The target is a short-chain dehydrogenase from Mycobacterium shottsii.

Target sequence: MVAITGAGSGIGRELALLCAQRGADLALCDINDTAVADTAQTARGFGHDVITRRVDVSDPEQMTAFADATLGHFGGVDLLVNNAGVGLIGGFLDTSRKDWDWLVSINVMGVVHGCEAFLPAMIESGRGGHVVNLSSAAGLP

Starting minibinder sequence: GRVTVRRTEESDGDVRRVEYEFTNPETGFVLVVSHIYFGKRDLSLAEALNARATELAEREAAAR

This is the structural model for those sequences.
Amino acid sequence: MVAITGAGSGIGRELALLCAQRGADLALCDINDTAVADTAQTARGFGHDVITRRVDVSDPEQMTAFADATLGHFGGVDLLVNNAGVGLIGGFLDTSRKDWDWLVSINVMGVVHGCEAFLPAMIESGRGGHVVNLSSAAGLP
Amino acid sequence: GRVTVRRTEESDGDVRRVEYEFTNPETGFVLVVSHIYFGKRDLSLAEALNARATELAEREAAAR
């Protein structure tokens, strides 16, 4: 069973579809509920169970609710992918403090919230697990 | 553009961390993929996911 954040597009969508093709049950979330619903519809075509939630990963309560729904439905999580992220367009001098605060809240705290919500149950299961964290930042020209 | 890759691996007890840092030196864009394994769990899906995530991340860093 695999849980993926940011599963509505990009790398997250690609990883969700790979996992579905390999026979995994999925819990998928994204801030864009229409996009993640589309990913889930495609993933269900491979014959396994998929749940979705609209989640802002910067909000720890939404992430906790997603983890609770996932654990309640599937009983455990084997793989966690913390992939939700945002990019900023422009160079360092074009990026405001507000834009940096937003990027950190998603790309850094989103990973923290995903781990806080899922790791206790994954560790307590005693079955082991795998966590993938993807994070990015605009560079300095 | 060209991407530089830095790979590190650390182990502490039952926890193993493999990290890839992809840097586009022309733009300074950095993408990090961390794989954390804990417990003695052998998942063929995890290996496939690791390979694909790393491939996609390298491609994204090259494009940014």

All structures and binding effects described here are computed predictions, not laboratory observations.

## Candidate 1: Ser34Ile, Ala48Tyr, Leu49Lys

The binder's Ser34, in its third strand, forms a backbone hydrogen bond with target Asn133. In the binder's helix, Ala48 grazes target Leu18 and Arg22, while Leu49 rests against target Cys19, Val81 and Val132. With all three replaced, the candidate is expected to be a much weaker binder, and it cannot be placed reliably on the target. Burying a charged lysine in a nonpolar patch is a plausible cause, although the other substitutions may contribute.

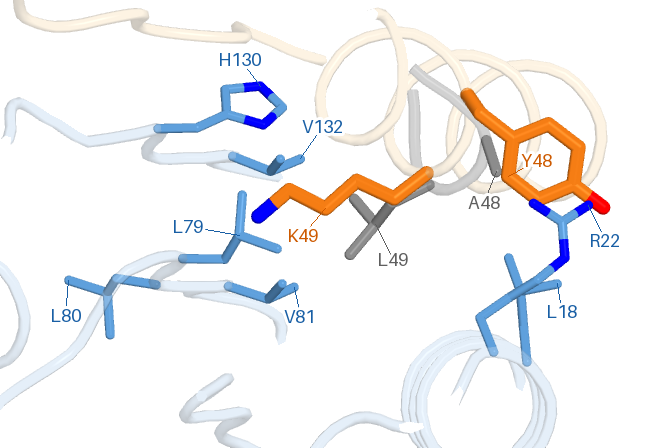
Leu49Lys and Ala48Tyr, overlaid on the parent's pose near target Leu18, Arg22, Val81 and Val132, with old side chains gray, new ones orange and target residues blue. Dashes in these pictures mark polar contacts in a single prediction; only those that persist from model to model count as bonds in the text.

## Candidate 2: Val33Ala

Val33, in the binder's third strand, lies against target Leu134. Shortening it leaves predicted binding about the same, and the substitution is not kept. Alanine only brushes target Asn133 and Leu134, suggesting that valine's extra contact contributes little.

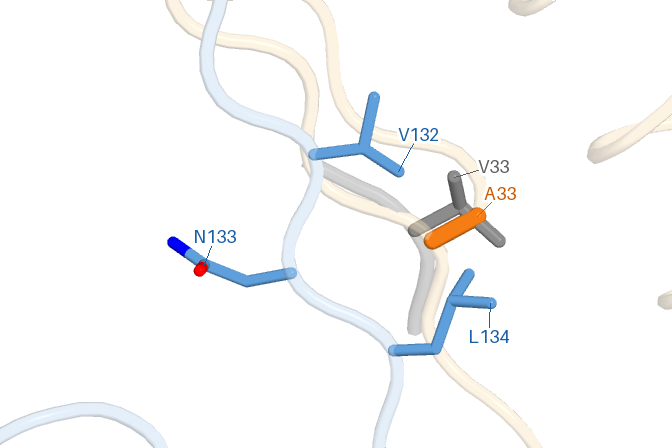
Val33Ala beside target Val132, Asn133 and Leu134.

## Candidate 3: Leu45Tyr

The binder's helical Leu45 contacts target Cys19, Arg22 and Leu79. The tyrosine version is expected to bind about as well, so the parent sequence stands. The ring makes glancing contact with target Val2, Arg22 and Ala24, and binder Arg52 loses its salt bridge to target Glu14 and its contact with Leu15. The contacts do not explain why these losses cost so little.

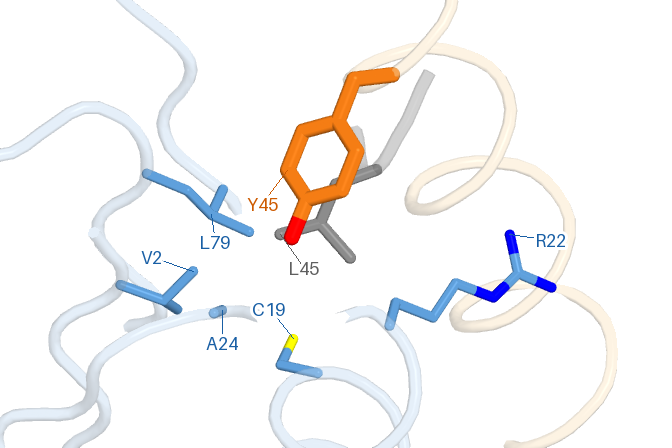
Leu45Tyr among target Val2, Cys19, Arg22, Ala24 and Leu79.

## Candidate 4: Val30Lys

Val30 of the binder pairs with target Ala137 through a backbone hydrogen bond. Lysine makes no appreciable difference to predicted binding and is not adopted. The bond persists, although binder Leu31 loses contact with target Ser136. Strand pairing uses main-chain atoms, which probably explains the tolerance for such a different side chain.

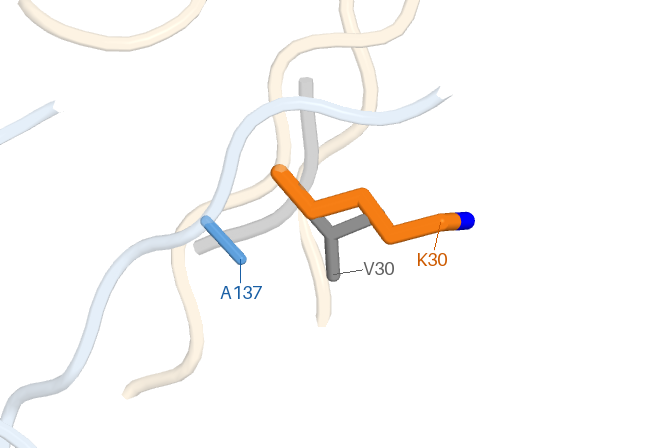
Val30Lys next to target Ala137.

## Candidate 5: Ile36Tyr, Phe38Tyr, Ala46Phe

Binder Ile36 and Phe38 form backbone hydrogen bonds with target Val131 and Gly129, respectively. Phe38 also nestles against target Leu119, Met122, Ile123 and Gly128, and the binder's helical Ala46 touches target His130. A much weaker binder is expected from this combination, which yields no dependable model of the complex. Every substitution adds bulk, and Tyr38 brings a hydroxyl to a nonpolar site, so crowding or unsatisfied polarity may be responsible.

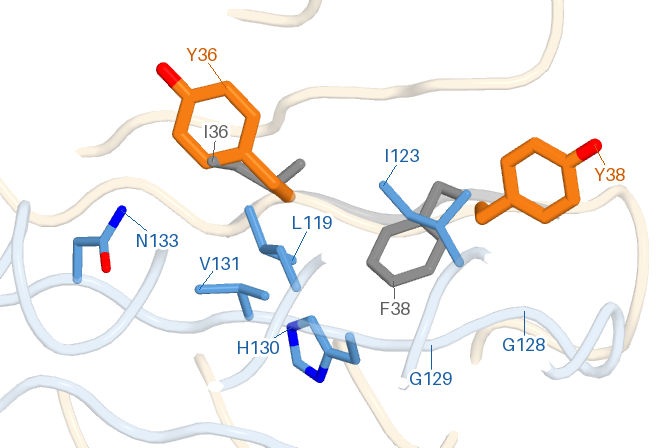
Phe38Tyr and Ile36Tyr, overlaid on the parent's pose near target Leu119, Ile123, Gly129 and Val131.

## Candidate 6: Val32Thr

Val32, in the binder's pairing strand, shares a backbone hydrogen bond with target Ser135. With threonine here, the candidate is expected to be a stronger binder, and it becomes the parent sequence. The backbone bond remains, while binder Leu31 loosens its contact with target Ser136. Threonine keeps the branched shape that suits a strand and adds polarity, but no new contact accounts for the gain.

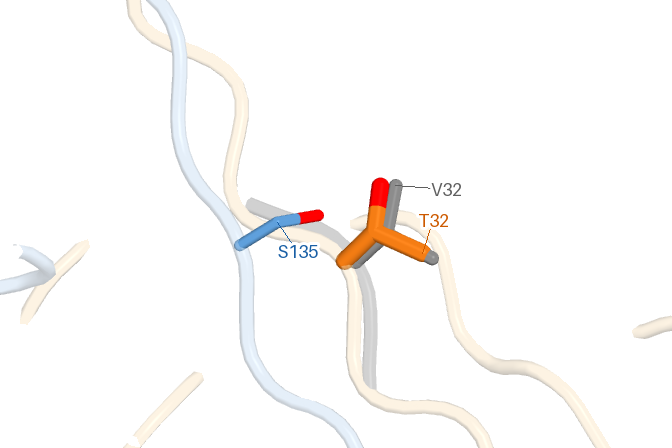
Val32Thr next to target Ser135.

## Candidate 7: Ile36Leu, Ala46Phe, Arg64Phe

In the parent sequence, Ile36 pairs with target Val131, Ala46 touches target His130, and the terminal Arg64 lies against target Ile89. This candidate is expected to be a weaker binder and is dropped. Leu36 keeps the backbone bond, Phe46 reaches target Leu79 as well as His130, and Phe64 meets target Leu88. Binder His35 gains a hydrogen bond to target His130, but binder Leu49 loses target Val81. The ring at position 46 may displace the helix, though its effect is not isolated.

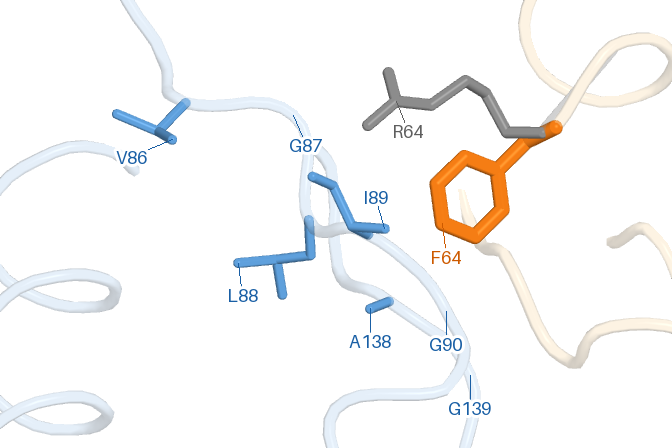
Arg64Phe near target Gly87, Leu88 and Ile89.

## Candidate 8: Phe29Leu, Arg41Phe

The binder's strand residue Phe29 covers target Ser136 and Ala137. Its loop residue Arg41 touches target Gly128 and Arg127, placing like charges close together. Replacing both gives what is expected to be a weaker binder, so neither substitution is kept. Phe41 forms a backbone hydrogen bond with target Arg127 and contacts Gly128 through His130, whereas Leu29 only skims target Ser136 through Gly139. Losing the broad ring at position 29 may outweigh relief of the repulsion, or the loop may accommodate phenylalanine poorly.

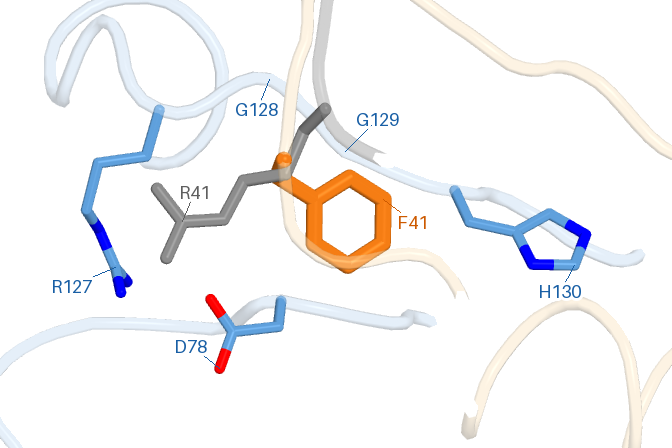
Arg41Phe near target Asp78, Arg127, Gly128, Gly129 and His130.

## Candidate 9: Arg64Gln

Arg64 ends the binder chain and touches target Ile89. Predicted binding is essentially unchanged with glutamine, and the parent sequence is retained. Gln64 has no persistent target contact, which suggests that the terminus adds little to the interface.

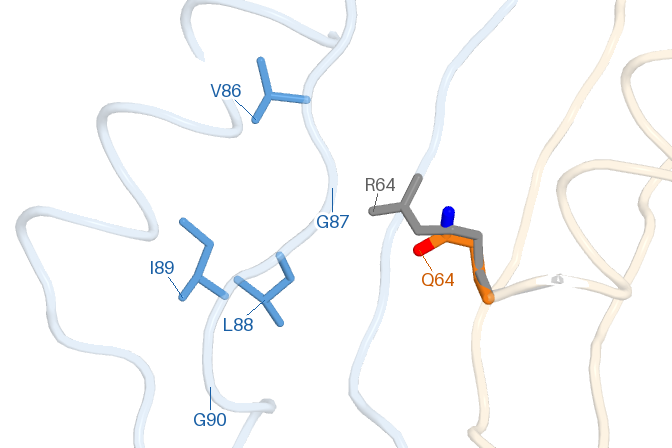
Arg64Gln near target Gly87, Leu88 and Ile89.

## Candidate 10: Leu56Phe

Leu56, in the binder's helix, sits against target Ile11 and Glu14. Phenylalanine is expected to make a weaker binder and is rejected. The ring touches the same residues, but binder Leu49 loses target Cys19 and binder Arg41 moves away from target Arg127. Binder Leu31 and His35 gain contacts without rescuing the result. The larger, rigid side chain may shift how the helix sits.

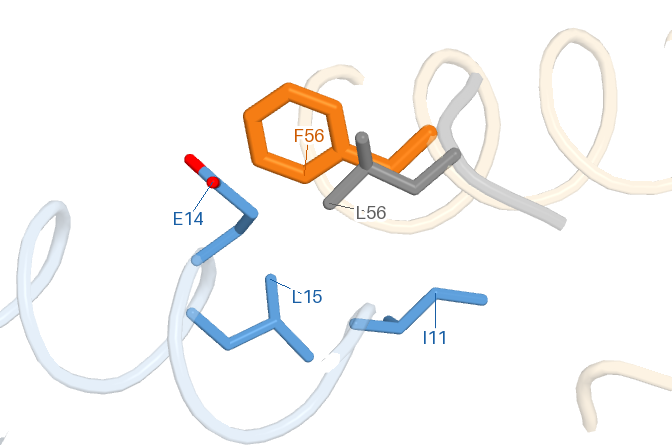
Leu56Phe beside target Ile11, Glu14 and Leu15.

## Candidate 11: Leu31Ile, Ser34Gln, Arg41Asn

Binder Leu31 lightly touches target Ile11 and Leu134 through Ser136, and Ser34 pairs with the backbone of target Asn133. Binder Arg41 lies beside target Gly128 and the similarly charged Arg127. The resulting candidate is expected to be a stronger binder, and all three substitutions enter the parent sequence.

Ile31 settles against target Ser136, and Gln34 adds a side-chain hydrogen bond to target Asn133 while preserving the backbone pairing. Neutral Asn41 keeps contact with target Gly128 without the charge repulsion. Each change could help, but their contributions cannot be separated.

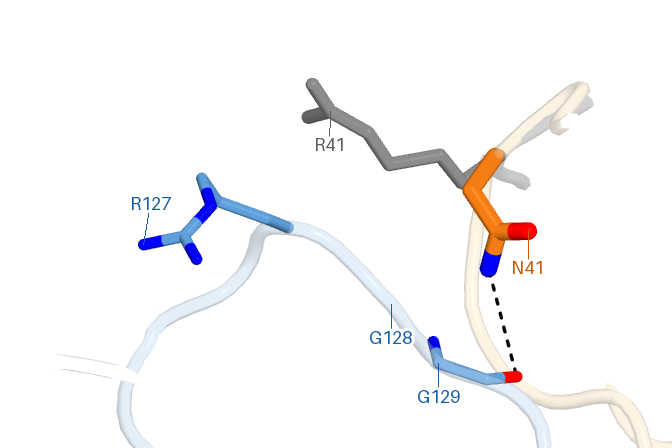
Arg41Asn beside target Arg127, Gly128 and Gly129.

## Candidate 12: Val33Ile, Ala53Leu

The binder's Val33 contacts target Leu134, and its helical Ala53 contacts target Leu15. Enlarging both is expected to give a binder of similar strength, and the parent sequence stays. Leu53 spans target Leu15 and Leu134, while Ile33 only grazes target Val132 through Leu134. Binder His35 gains a hydrogen bond to target His130, but binder Ile31, Leu45 and Leu49 each give up contact. The gains and losses appear to cancel.

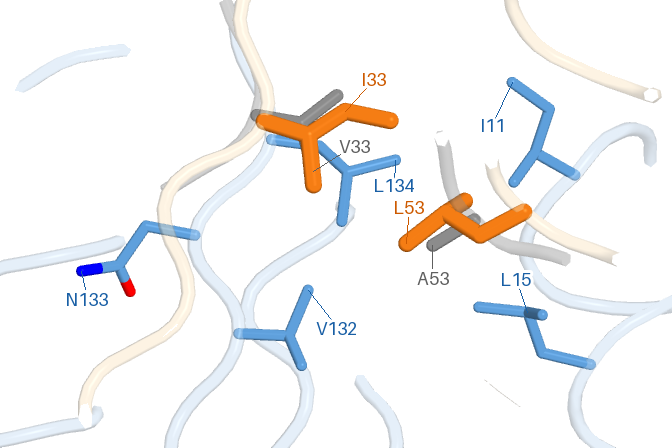
Ala53Leu and Val33Ile near target Ile11, Leu15, Val132 and Leu134.

## Candidate 13: Asn41Asp, Ala53Lys

Binder Asn41 touches target Gly128, and binder Ala53 faces target Leu15. With charges at both positions, the candidate is expected to be a far weaker binder, and no trustworthy bound arrangement emerges. Since leucine is tolerated at position 53, lysine's charge on a nonpolar surface is a likelier problem than its size. Asp41 could also be repelled by target Asp78 nearby.

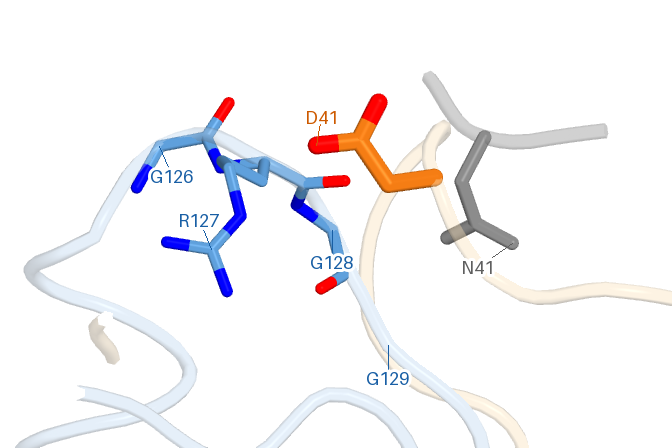
Asn41Asp, overlaid on the parent's pose near target Gly126 through Gly129.

## Candidate 14: Tyr37Gln, Asn41Leu, Leu49Tyr

Binder Tyr37 lies against target His130, Asn41 against target Gly128, and Leu49 against target Cys19, Val81 and Val132. These substitutions together are expected to produce a much weaker binder and are discarded. Gln37 still touches target His130, and Leu41 meets target Gly129 and His130. Tyr49 leaves the target's valines for Arg22 and Leu79 while keeping Cys19, the very site that binder Leu45 now loses. Tyrosine may be too large for leucine's place, displacing its neighbor, although the other substitutions could share the blame.

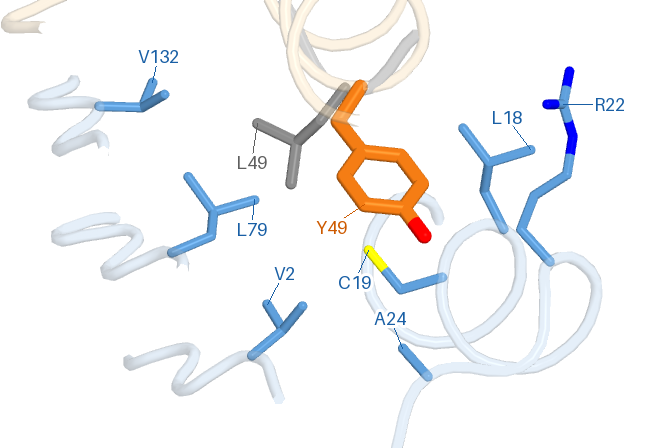
Leu49Tyr among target Cys19, Arg22, Leu79 and Val132.

## Candidate 15: Ile31Met, Arg52Asn

The binder's Ile31 touches target Ser136. Its helical Arg52 forms a salt bridge with target Glu14 and lies along Leu15 and Leu18. A weaker binder is expected, so the parent sequence is unchanged. Met31 contacts target Ser135 and Ser136, but the short Asn52 retains only target Leu18. Binder Arg59 takes up a salt bridge to target Glu14, while binder Leu45 and Leu49 lose some of their original contacts. Because candidate 3 loses the Arg52 bridge at little cost, poorer helix packing may matter more than the bridge itself.

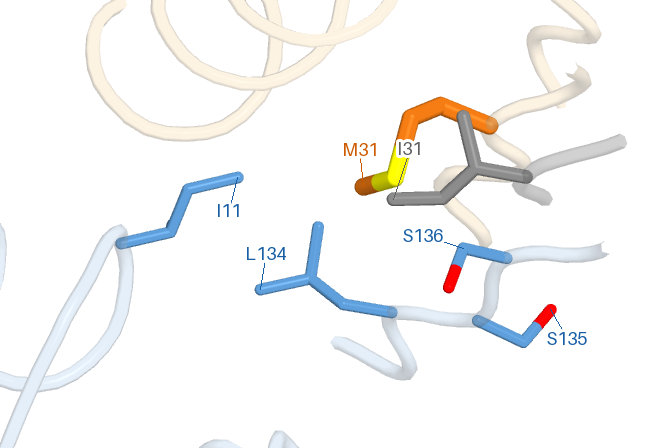
Ile31Met near target Ile11, Leu134, Ser135 and Ser136.

## Candidate 16: Val30Thr, Phe38Thr

Binder Val30 pairs with target Ala137, while binder Phe38 pairs with target Gly129 and sets its ring against Leu119, Met122 and Ile123. The double threonine candidate is expected to be a far weaker binder and is not kept. Thr30 preserves its backbone bond. Thr38 hydrogen-bonds to the backbone of target Gly129 but loses the whole nonpolar cluster. Given that position 30 tolerates lysine, the missing ring is the likelier cause.

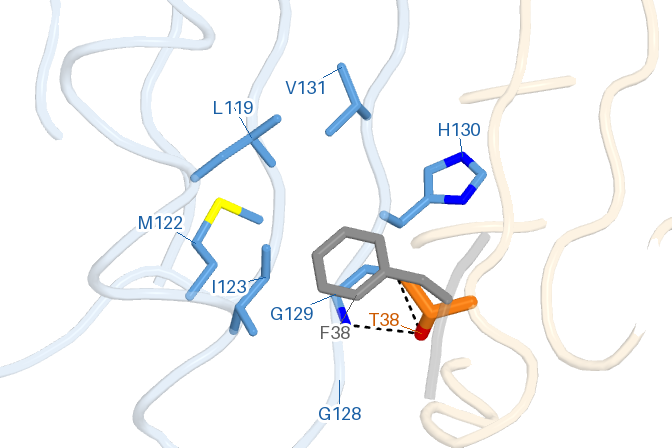
Phe38Thr near target Leu119, Met122, Ile123 and Gly129.

## Candidate 17: Thr54Val

Thr54, in the binder's helix, has no lasting contact with the target. Valine is expected to make neither a stronger nor a weaker binder, and threonine stays. Val54 is also clear of the target, which probably explains the indifference, although binder His35 and Asn50 gain contacts with target His130.

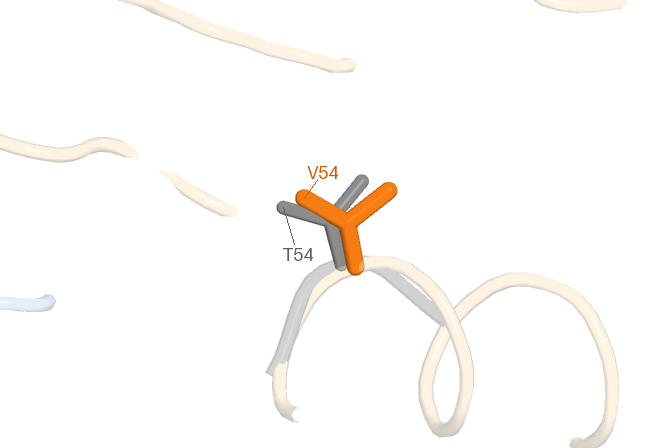
Thr54Val, with no target residue close enough to be drawn.

## Candidate 18: Leu43Ala, Asn50Thr

In the binder's helix, Leu43 contacts target Leu79 and Asn50 brushes target His130. This candidate is expected to be a much stronger binder, and both substitutions are kept. The new side chains make only faint contacts, Ala43 with target His130 and Thr50 with target Val132. Elsewhere, binder His35 hydrogen-bonds to target His130, binder Phe38 touches that histidine, and binder Ala46 reaches target Leu79. Binder Leu45 loses target Leu79, and binder Leu49 loses target Cys19. Reduced bulk may let the helix settle better, but these shifts do not fully explain so large a gain.

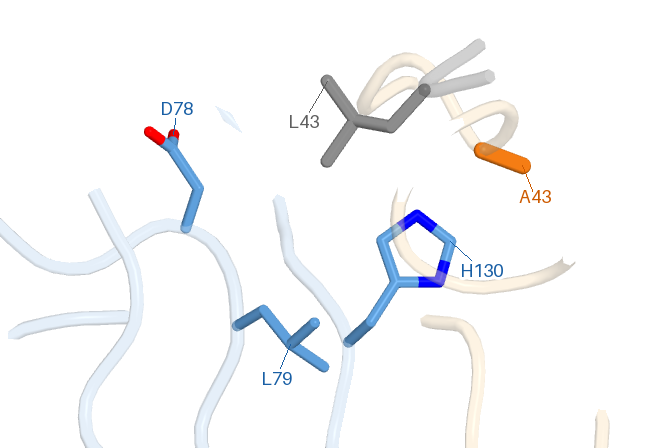
Leu43Ala near target Asp78, Leu79 and His130.

## What the predictions favor

Candidate 18 is the best design overall and is expected to be a much stronger binder than the starting sequence. It carries Leu31Ile, Val32Thr, Ser34Gln, Arg41Asn, Leu43Ala and Asn50Thr, and its interface is modelled with confidence.

Final sequence: GRVTVRRTEESDGDVRRVEYEFTNPETGFVITVQHIYFGKNDASLAEALTARATELAEREAAAR

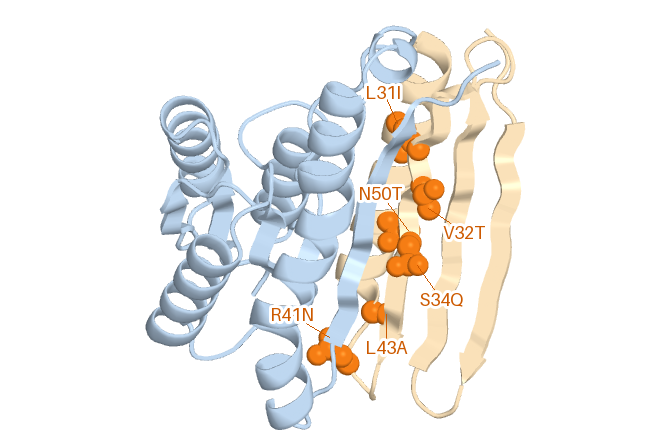
The final complex, with the target pale blue, the binder pale orange and side chains that differ from the start shown as orange spheres.

The predictions favor a binder strand that pairs with the target's backbone, using binder Gly28 through Phe38 along target Gly139 back to Gly129. Binder positions 30 and 33 tolerate some variation, while threonine is preferred to valine at 32. Ile31 and the hydrogen-bonding Gln34 belong to a favorable combination. Phenylalanine appears best retained at 29 and especially at 38, where it meets target Leu119, Met122 and Ile123.

In the binder's loop, the favored design has a neutral, polar Asn41, which ultimately hydrogen-bonds to target Asp78 and the backbone of Arg127. Target His130 is surrounded by binder His35, Tyr37, Phe38, Asn41, Asp42 and Ala46.

The binder's helix is best served by small or medium aliphatic side chains. Leu49 sits against target Leu15, Leu79, Val81 and Val132, flanked by binder Leu45, Ala46, Ala53 and Leu56, while the long Arg52 reaches across target Leu15 and Leu18 to Glu14. Compact residues at binder positions 43 and 50 are favored as a pair.

The predictions disfavor phenylalanine at binder position 56. Less certainly, because the evidence comes from combined substitutions, they argue against large rings at 46 and 49, lysine at 49 or 53, aspartate or hydrophobic residues at 41, and shortening Arg52 or replacing Phe38.